Target, the ELMO domain of mouse engulfment and cell motility protein 2: AQRDIIFELRRIAFDAESDPSNVPGSGTEKRKAMYTKDYKMLGFTNHINPALDFTQTPPGMLALDNMLYLAKVHQDTYIRIVLENSSREDKHECPFGRSAIELTKMLCEILQVGELPNEGRNDYHPMFFTHDRAFEELFGICIQLLNKTWKEMRATAEDFNKVMQVVREQITRAL

Starting design, a 64-residue minibinder: SEELARARAPLGFVRLRRKIRRLIRALLGDGSEEEYLAELAAEDEADEALEERLRREIYRLRRR

Structure prediction before any mutation:
Amino acid sequence: AQRDIIFELRRIAFDAESDPSNVPGSGTEKRKAMYTKDYKMLGFTNHINPALDFTQTPPGMLALDNMLYLAKVHQDTYIRIVLENSSREDKHECPFGRSAIELTKMLCEILQVGELPNEGRNDYHPMFFTHDRAFEELFGICIQLLNKTWKEMRATAEDFNKVMQVVREQITRAL
Amino acid sequence: SEELARARAPLGFVRLRRKIRRLIRALLGDGSEEEYLAELAAEDEADEALEERLRREIYRLRRR
């Protein structure tokens, strides 16, 4: 499931074939290199197996769902953010995948999602995802704010936590 | 009681939805997205009524 979603995110961003067999003469090493490059351009930390970026819960699958929702429902916004950063070969690209994961975690903290009454970790999950998708819409607004803040600060990878703190302060002030 | 606990879970989710909508409205501001903001306000009005009913049900159960 995670692998399929990550393939879809790649396909939407780069208009790439979902099946590498469409690249004549591609061997296993060339296919791995192609996927690794795309996953790096998407901003995942693990370029070889980006599903590993989602093993920590929270945010786990919430982050991946947020990314997929953005890519499908607000496709132009998703494509713009990814291409704007992935076409850069300088130190100022904002890593979309890493940012999406950390932002989802931040939103869960701010909203105190883990403090809701439940008998298990998933009791509130279906209601949360199947209703009006407001959490995913909030994510989309905040990931754009993050991307804008990154650019305004002229951030590099060393600045990642600093940018996240600025974004957290902006979101909490809006409460 | 088990009945009281079951009544409290929906209240928590309604409050979360309302908090999310308030945050969306604050972050988008006043001018763009008027149709979307109107939709959020309508949904929140319905959830306000639901929250009030859930709170009253919880109060009633506590008095038993």

The site is a mostly helical, nonpolar patch built from target Leu111, Met127, Ala134, Phe135, Leu138, Ile141, Ile171, Ala174 and Leu175, with acidic Asp132 and Glu137 alongside. The binder covers it with its first helix. Below, residues numbered above 100 are the target's, and the rest are the binder's.

All structures and outcomes here come from comparing computed models, and none is measured. Each step modifies the reference, the best design so far, and is judged against it.

## Step 1

What does Leu16→Asp + Glu43→His do to the starting design?

Result: Predicted affinity is far lower. Leu16 lies against target Leu111, Val113 and Phe128, and Glu43 near Asp132, but the variant cannot be placed reliably. Burying a charge at position 16 is a plausible cost, though neither substitution is tested alone.

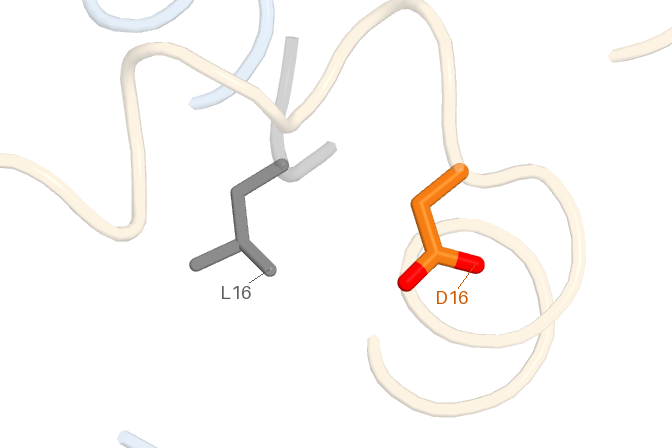
Leu16→Asp, with the old side chain gray and the new orange; target residues, blue in close-ups, are too distant to appear here. Only one of the repeated predictions is pictured each time, with dashes for its possible hydrogen bonds; the description keeps to bonds found in a majority of the models.

## Step 2

How does Ala5→Arg + Val14→Ala fare?

Result: The pair is computed to be strongly unfavorable, leaving no dependable binding mode. Both positions are on the first helix, but neither steadily touches the target in the reference, so contacts do not explain the loss.

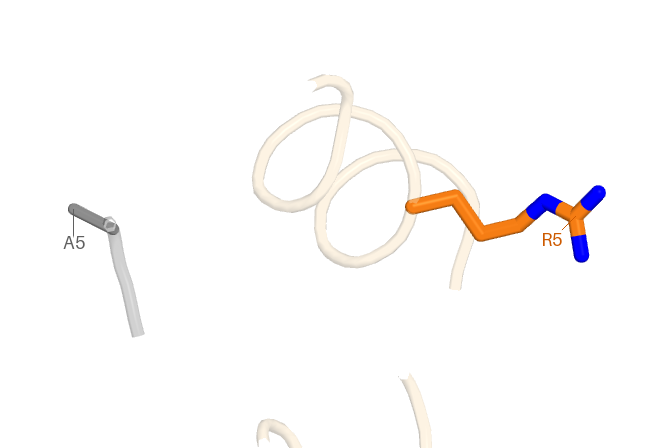
Ala5→Arg, with no target residue near enough to draw.

## Step 3

What follows from Leu16→Asp + Leu23→Val?

Result: Predicted affinity is lower. The binder shifts, and Asp16 hydrogen-bonds to the backbone of target Gly114 but loses Leu111 and Phe128. Where Leu23 reaches Leu138, Ile171, Ala174 and Leu175, valine keeps only Leu175. New polar contacts apparently fail to repay the lost nonpolar packing.

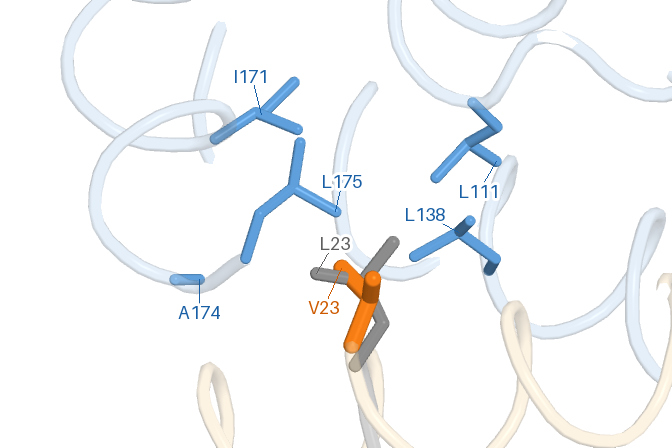
Leu23→Val beside target Leu111, Leu138, Ile171, Ala174 and Leu175.

## Step 4

What about Arg8→Met + Phe13→Val + Lys19→Trp + Leu23→Met?

Result: Predicted affinity falls sharply, and the binder's placement becomes uncertain. Three packing residues change together: Phe13 on target Leu116 and Met127, Lys19 on Leu111, and Leu23 in its nonpolar pocket. The blame cannot be divided among them.

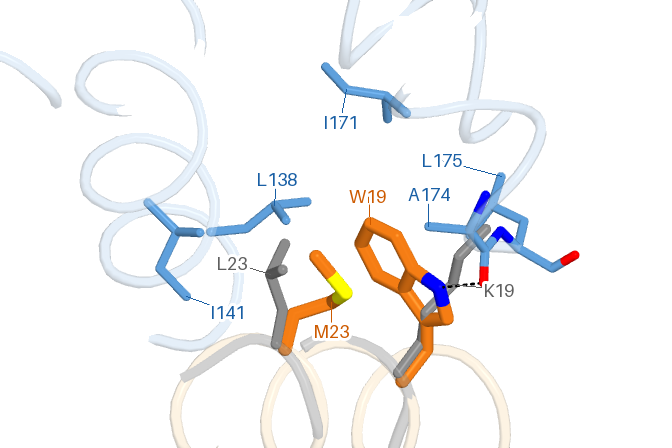
Lys19→Trp + Leu23→Met near target Leu138, Ile141, Ile171, Ala174 and Leu175.

## Step 5

Which way does Phe13→Ala + Arg21→His + Ile24→Met + Glu34→Pro move the prediction?

Result: Predicted affinity is higher, and this becomes the reference. Met24 keeps target Leu138 and Ile141 while trading Ala134 for Glu137. His21 gives up the salt bridge to Asp132, which binder Arg17 takes over. Ala13 loses the ring's packing, and Pro34 sits off the interface. Flexible methionine or the relocated bridge may help, but no substitution is isolated.

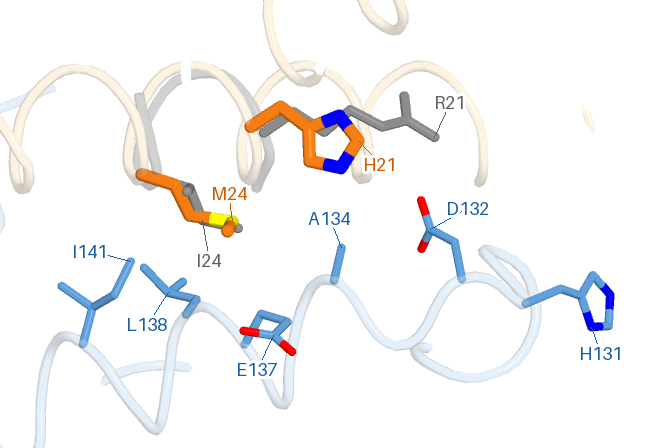
Ile24→Met + Arg21→His with target Asp132, Ala134, Glu137, Leu138 and Ile141.

## Step 6

What happens with Leu23→Phe + Leu27→Val?

Result: The change is computed to be highly unfavorable. Phe23 reaches target Cys142 and Leu145 but leaves Leu175, while Val27 keeps Ile141 and loses Ala174. The binder moves and Arg17's salt bridge breaks, suggesting that this redistribution of bulk seats the helix poorly.

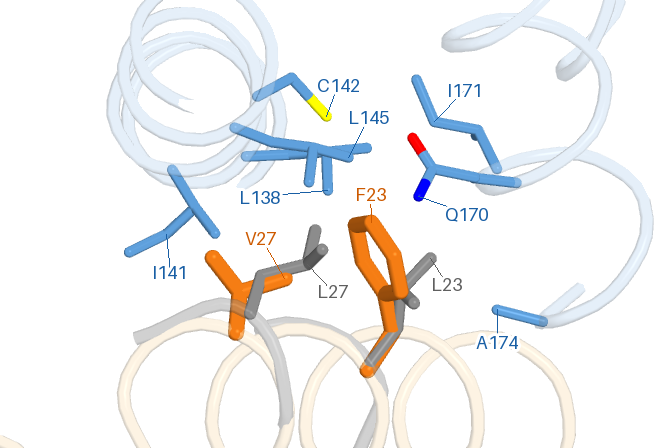
Leu23→Phe + Leu27→Val among target Leu138, Ile141, Cys142, Leu145, Ile171 and Ala174.

## Step 7

How does the design respond to Arg17→Ser + Lys19→Tyr?

Result: Predicted affinity is much lower, with no trustworthy complex. Serine cannot reproduce Arg17's salt bridge to target Asp132, and a rigid ring may fit against Leu111 less well than lysine's flexible chain. Either could contribute.

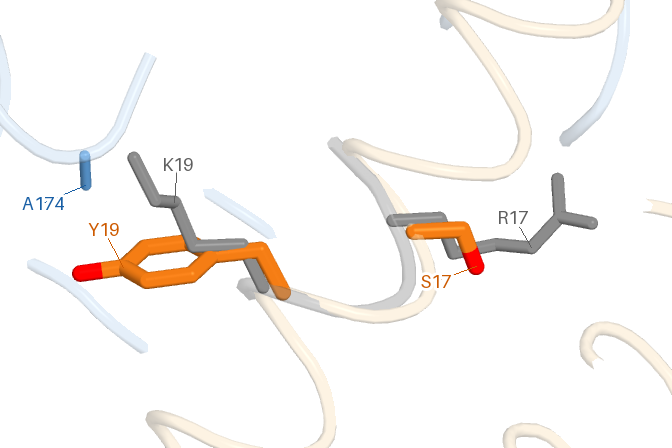
Lys19→Tyr + Arg17→Ser, shown with target Ala174.

## Step 8

What comes of Leu16→Trp + Lys19→Tyr + Met24→Phe + Leu27→Met?

Result: This set is computed to be very unfavorable, and no clear docking emerges. The original residues all rest on the target, from Leu111 and Val113 across to Ile141 and Ala174. Three new aromatic rings may overcrowd that face.

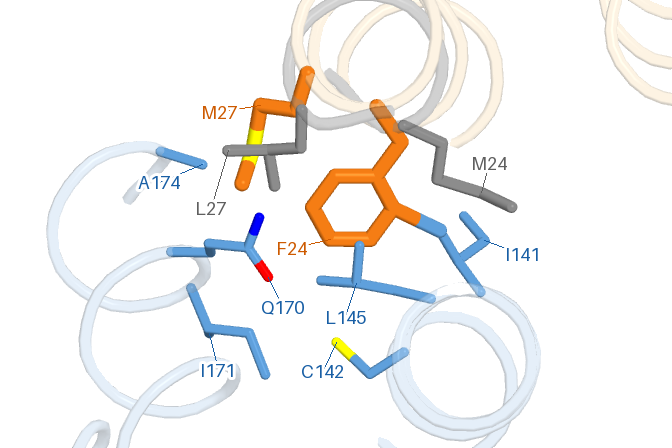
Leu27→Met + Met24→Phe near target Ile141, Cys142, Leu145, Ile171 and Ala174.

## Step 9

Where does Arg17→Tyr + His21→Asn + Leu23→Val + Leu27→Met lead?

Result: Predicted affinity is about the same, so the reference stays. Tyr17 exchanges the salt bridge for packing against target Met127, Phe128, His131 and Ala134, while positions 23 and 27 both lose Ala174. The repositioned helix also meets Pro117 and Tyr124, so gains may balance losses.

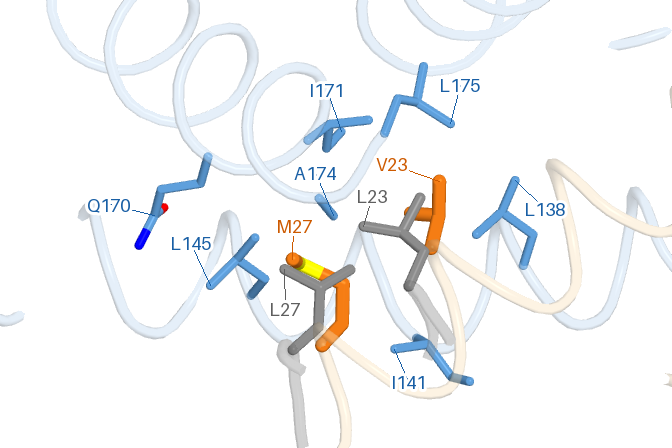
Leu23→Val + Leu27→Met with target Leu138, Ile141, Ile171, Ala174 and Leu175.

## Step 10

What is the effect of Met24→Ile + Tyr36→Phe?

Result: The pair is computed to be unfavorable. Ile24 loses target Glu137, which Phe36 on the second helix now leans against. Binder Arg17 leaves Asp132 for the backbone of Phe128. Removing tyrosine's hydroxyl beside an acid may cost something, though that is not tested separately.

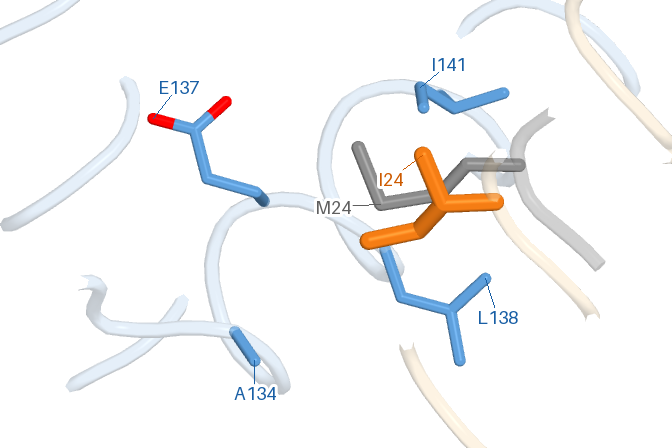
Met24→Ile beside target Ala134, Glu137, Leu138 and Ile141.

## Step 11

And what of His21→Arg + Met24→Ile?

Result: Predicted affinity is essentially unchanged. Ile24 again loses target Glu137 and Arg17 again leaves Asp132, but now Arg21 bridges to that acid. Isoleucine is therefore tolerated in this setting, perhaps because one arginine covers for the other.

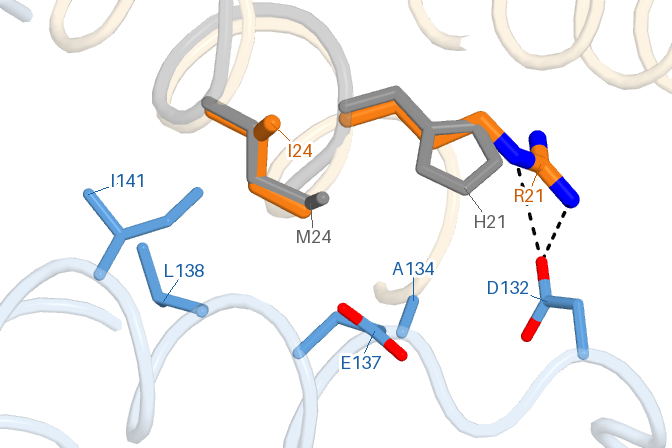
Met24→Ile + His21→Arg with target Asp132, Ala134, Glu137, Leu138 and Ile141.

## Step 12

How does Ala13→Leu + His21→Arg + Leu23→Val + Leu28→Phe compare?

Result: Predicted affinity is far lower, and the binding geometry is unresolved. Arg21 and Val23 have each appeared in neutral variants. Suspicion therefore falls on added bulk at position 13 or at 28, where leucine touches target Ile141, or on the combination.

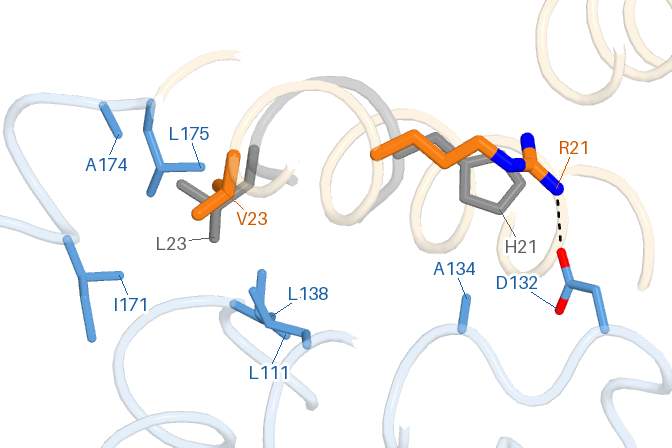
Leu23→Val + His21→Arg near target Asp132, Leu138, Ile171, Ala174 and Leu175.

## Step 13

What does Leu23→Arg + Ala26→Tyr bring?

Result: It is computed to be strongly unfavorable, with no credible placement. Arginine brings charge to leucine's nonpolar pocket, and tyrosine needs room where Ala26 meets target Ala174. Both are plausible causes.

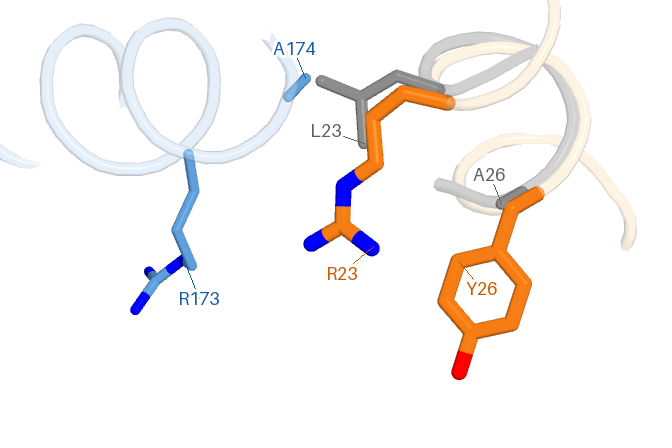
Leu23→Arg + Ala26→Tyr beside target Arg173 and Ala174.

## Step 14

What changes with Ala13→Phe + Glu39→Gln?

Result: Predicted affinity holds about level. Ala13 only grazes target Phe129 and Thr130, whereas the ring lies against Pro117, Tyr124 and Phe128. Position 39 stays off the interface. Binder Leu16 loses Met127, which may offset the added packing.

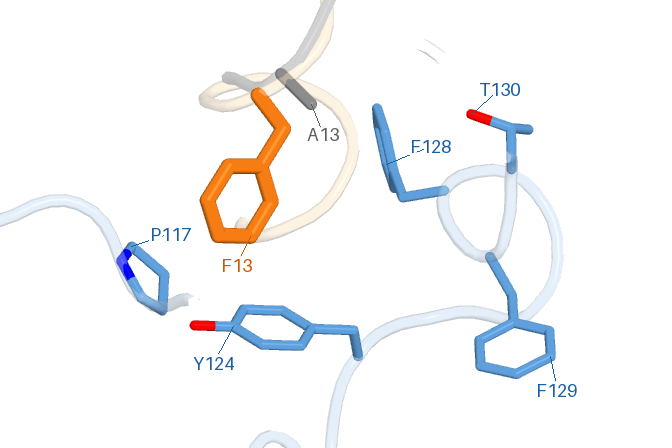
Ala13→Phe with target Pro117, Tyr124, Phe128, Phe129 and Thr130.

## Step 15

How does Leu23→Phe + Leu27→Thr turn out?

Result: Predicted affinity drops steeply, and the binder has no convincing position. As in step 6, a ring replaces Leu23 while Leu27, which covers target Ile141 and Ala174, shrinks. Threonine also adds polarity. The leucine pair seems to suit this surface better.

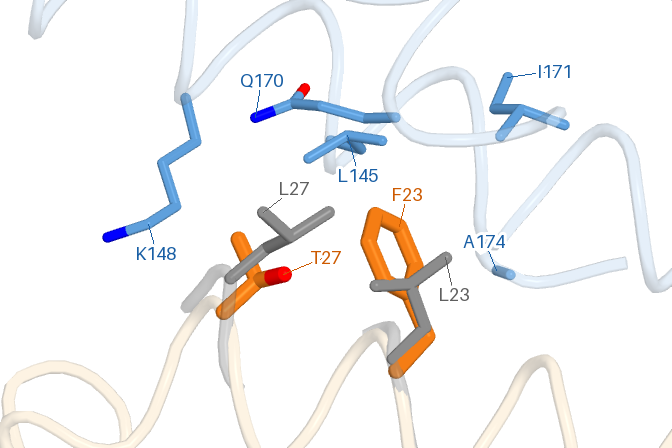
Leu23→Phe + Leu27→Thr near target Leu145, Lys148, Gln170, Ile171 and Ala174.

## Step 16

What should we expect from Glu43→His + Tyr59→Glu?

Result: Predicted affinity is slightly higher, and both substitutions enter the reference. Neither new residue steadily contacts the target, but replacing Glu43 removes a negative charge near Asp132. Eased repulsion is a reasonable explanation, although Glu59 may contribute.

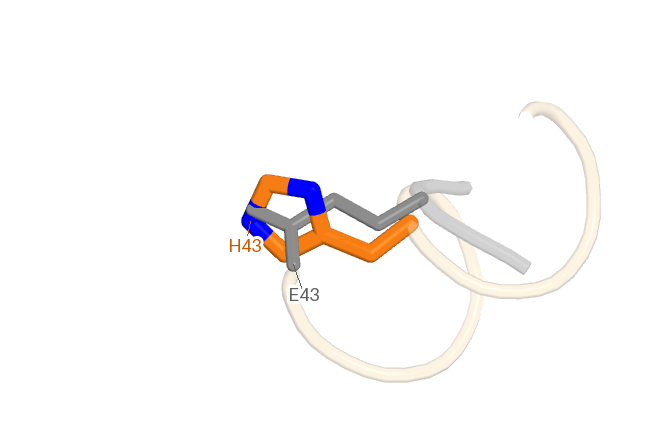
Glu43→His, with no target residue close enough to show.

## Step 17

How does Ala13→Phe + Glu39→Gln behave on this reference?

Result: The pair is again computed to be roughly neutral. Phe13 now gains target Leu116, His125 and Met127, while Gln39 still has no lasting contact. Asp132 loses its salt bridge with binder Arg17 but gains a hydrogen bond from His21, so the changes may cancel.

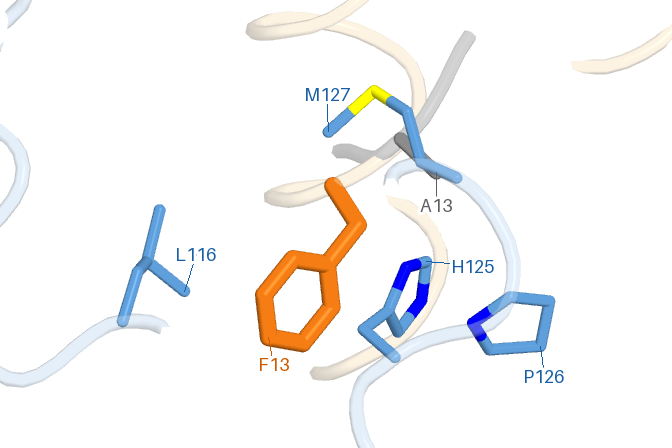
Ala13→Phe beside target Leu116, His125, Pro126 and Met127.

## Step 18

What does Arg8→Glu + Leu23→Val do?

Result: Predicted affinity hardly moves, and the reference stands. Position 8 has no steady target partner with either charge. Val23 keeps target Ala174 and Leu175 but loses Leu138 and Ile171, so a smaller aliphatic residue appears tolerable here.

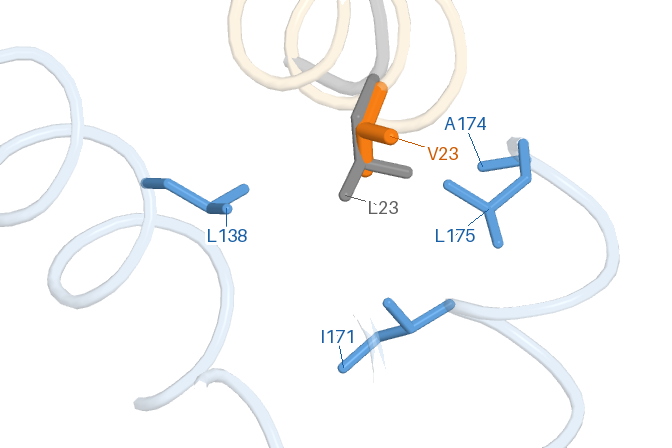
Leu23→Val with target Leu138, Ile171, Ala174 and Leu175.

## Step 19

What follows from Gly12→Ala + Glu33→Asp?

Result: The pair is computed to be slightly favorable and is carried forward. Unlike glycine, Ala12 brushes target His125 and Pro126, while loop position 33 remains out of contact. Alanine may also steady the helix, though its share is not isolated.

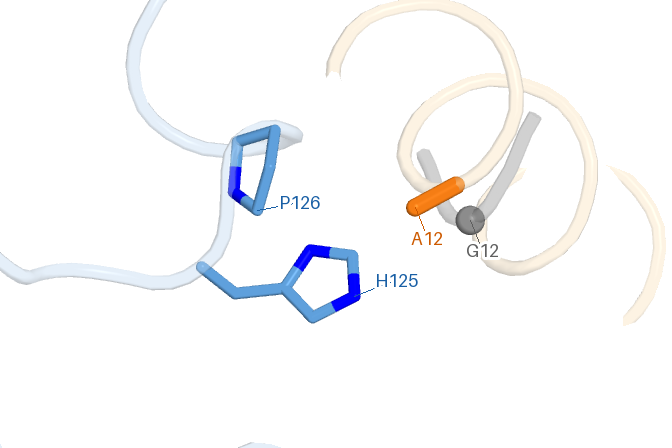
Gly12→Ala beside target His125 and Pro126.

## What the target wants

The best design overall comes from step 19: SEELARARAPLAAVRLRRKIHRLMRALLGDGSDPEYLAELAAHDEADEALEERLRREIERLRRR

It carries Gly12→Ala + Phe13→Ala + Arg21→His + Ile24→Met + Glu33→Asp + Glu34→Pro + Glu43→His + Tyr59→Glu. Its predicted affinity is far higher than the starting design's, with moderate confidence in the modelled interface.

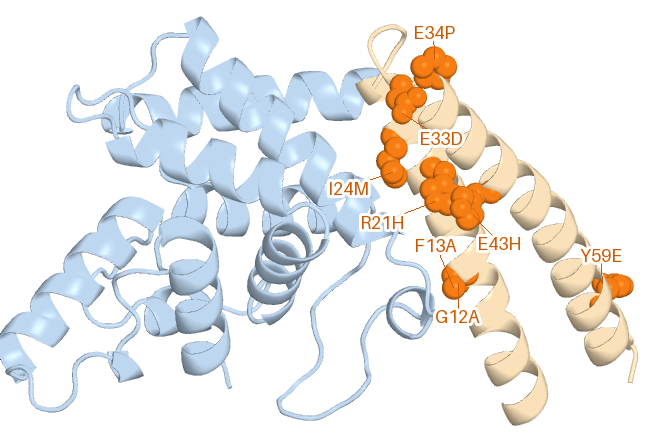
The final complex, with the target pale blue, the binder pale orange and side chains that differ from the start as orange spheres.

The predictions favor a helix with a largely aliphatic face. Binder Leu16 and Ile20 cover target Leu111 and Met127, although Ile20 is never varied. Leu23, Met24, Leu27 and Leu28 cover the patch around Leu138, Ile141 and Ala174, with small Ala26 alongside. Alanine suffices at position 13, where phenylalanine brings no evident gain.

At the edge, they favor Lys19 against target Leu111, an arginine near Asp132, no acid at position 43, and Tyr36, which hydrogen-bonds to Glu137 in the final model. They disfavor variants with charge at 16 or 23, a ring at 23 paired with a shorter residue at 27, or aromatic bulk at 19, 26 or 28. Because substitutions always come in groups, each of these preferences remains an inference.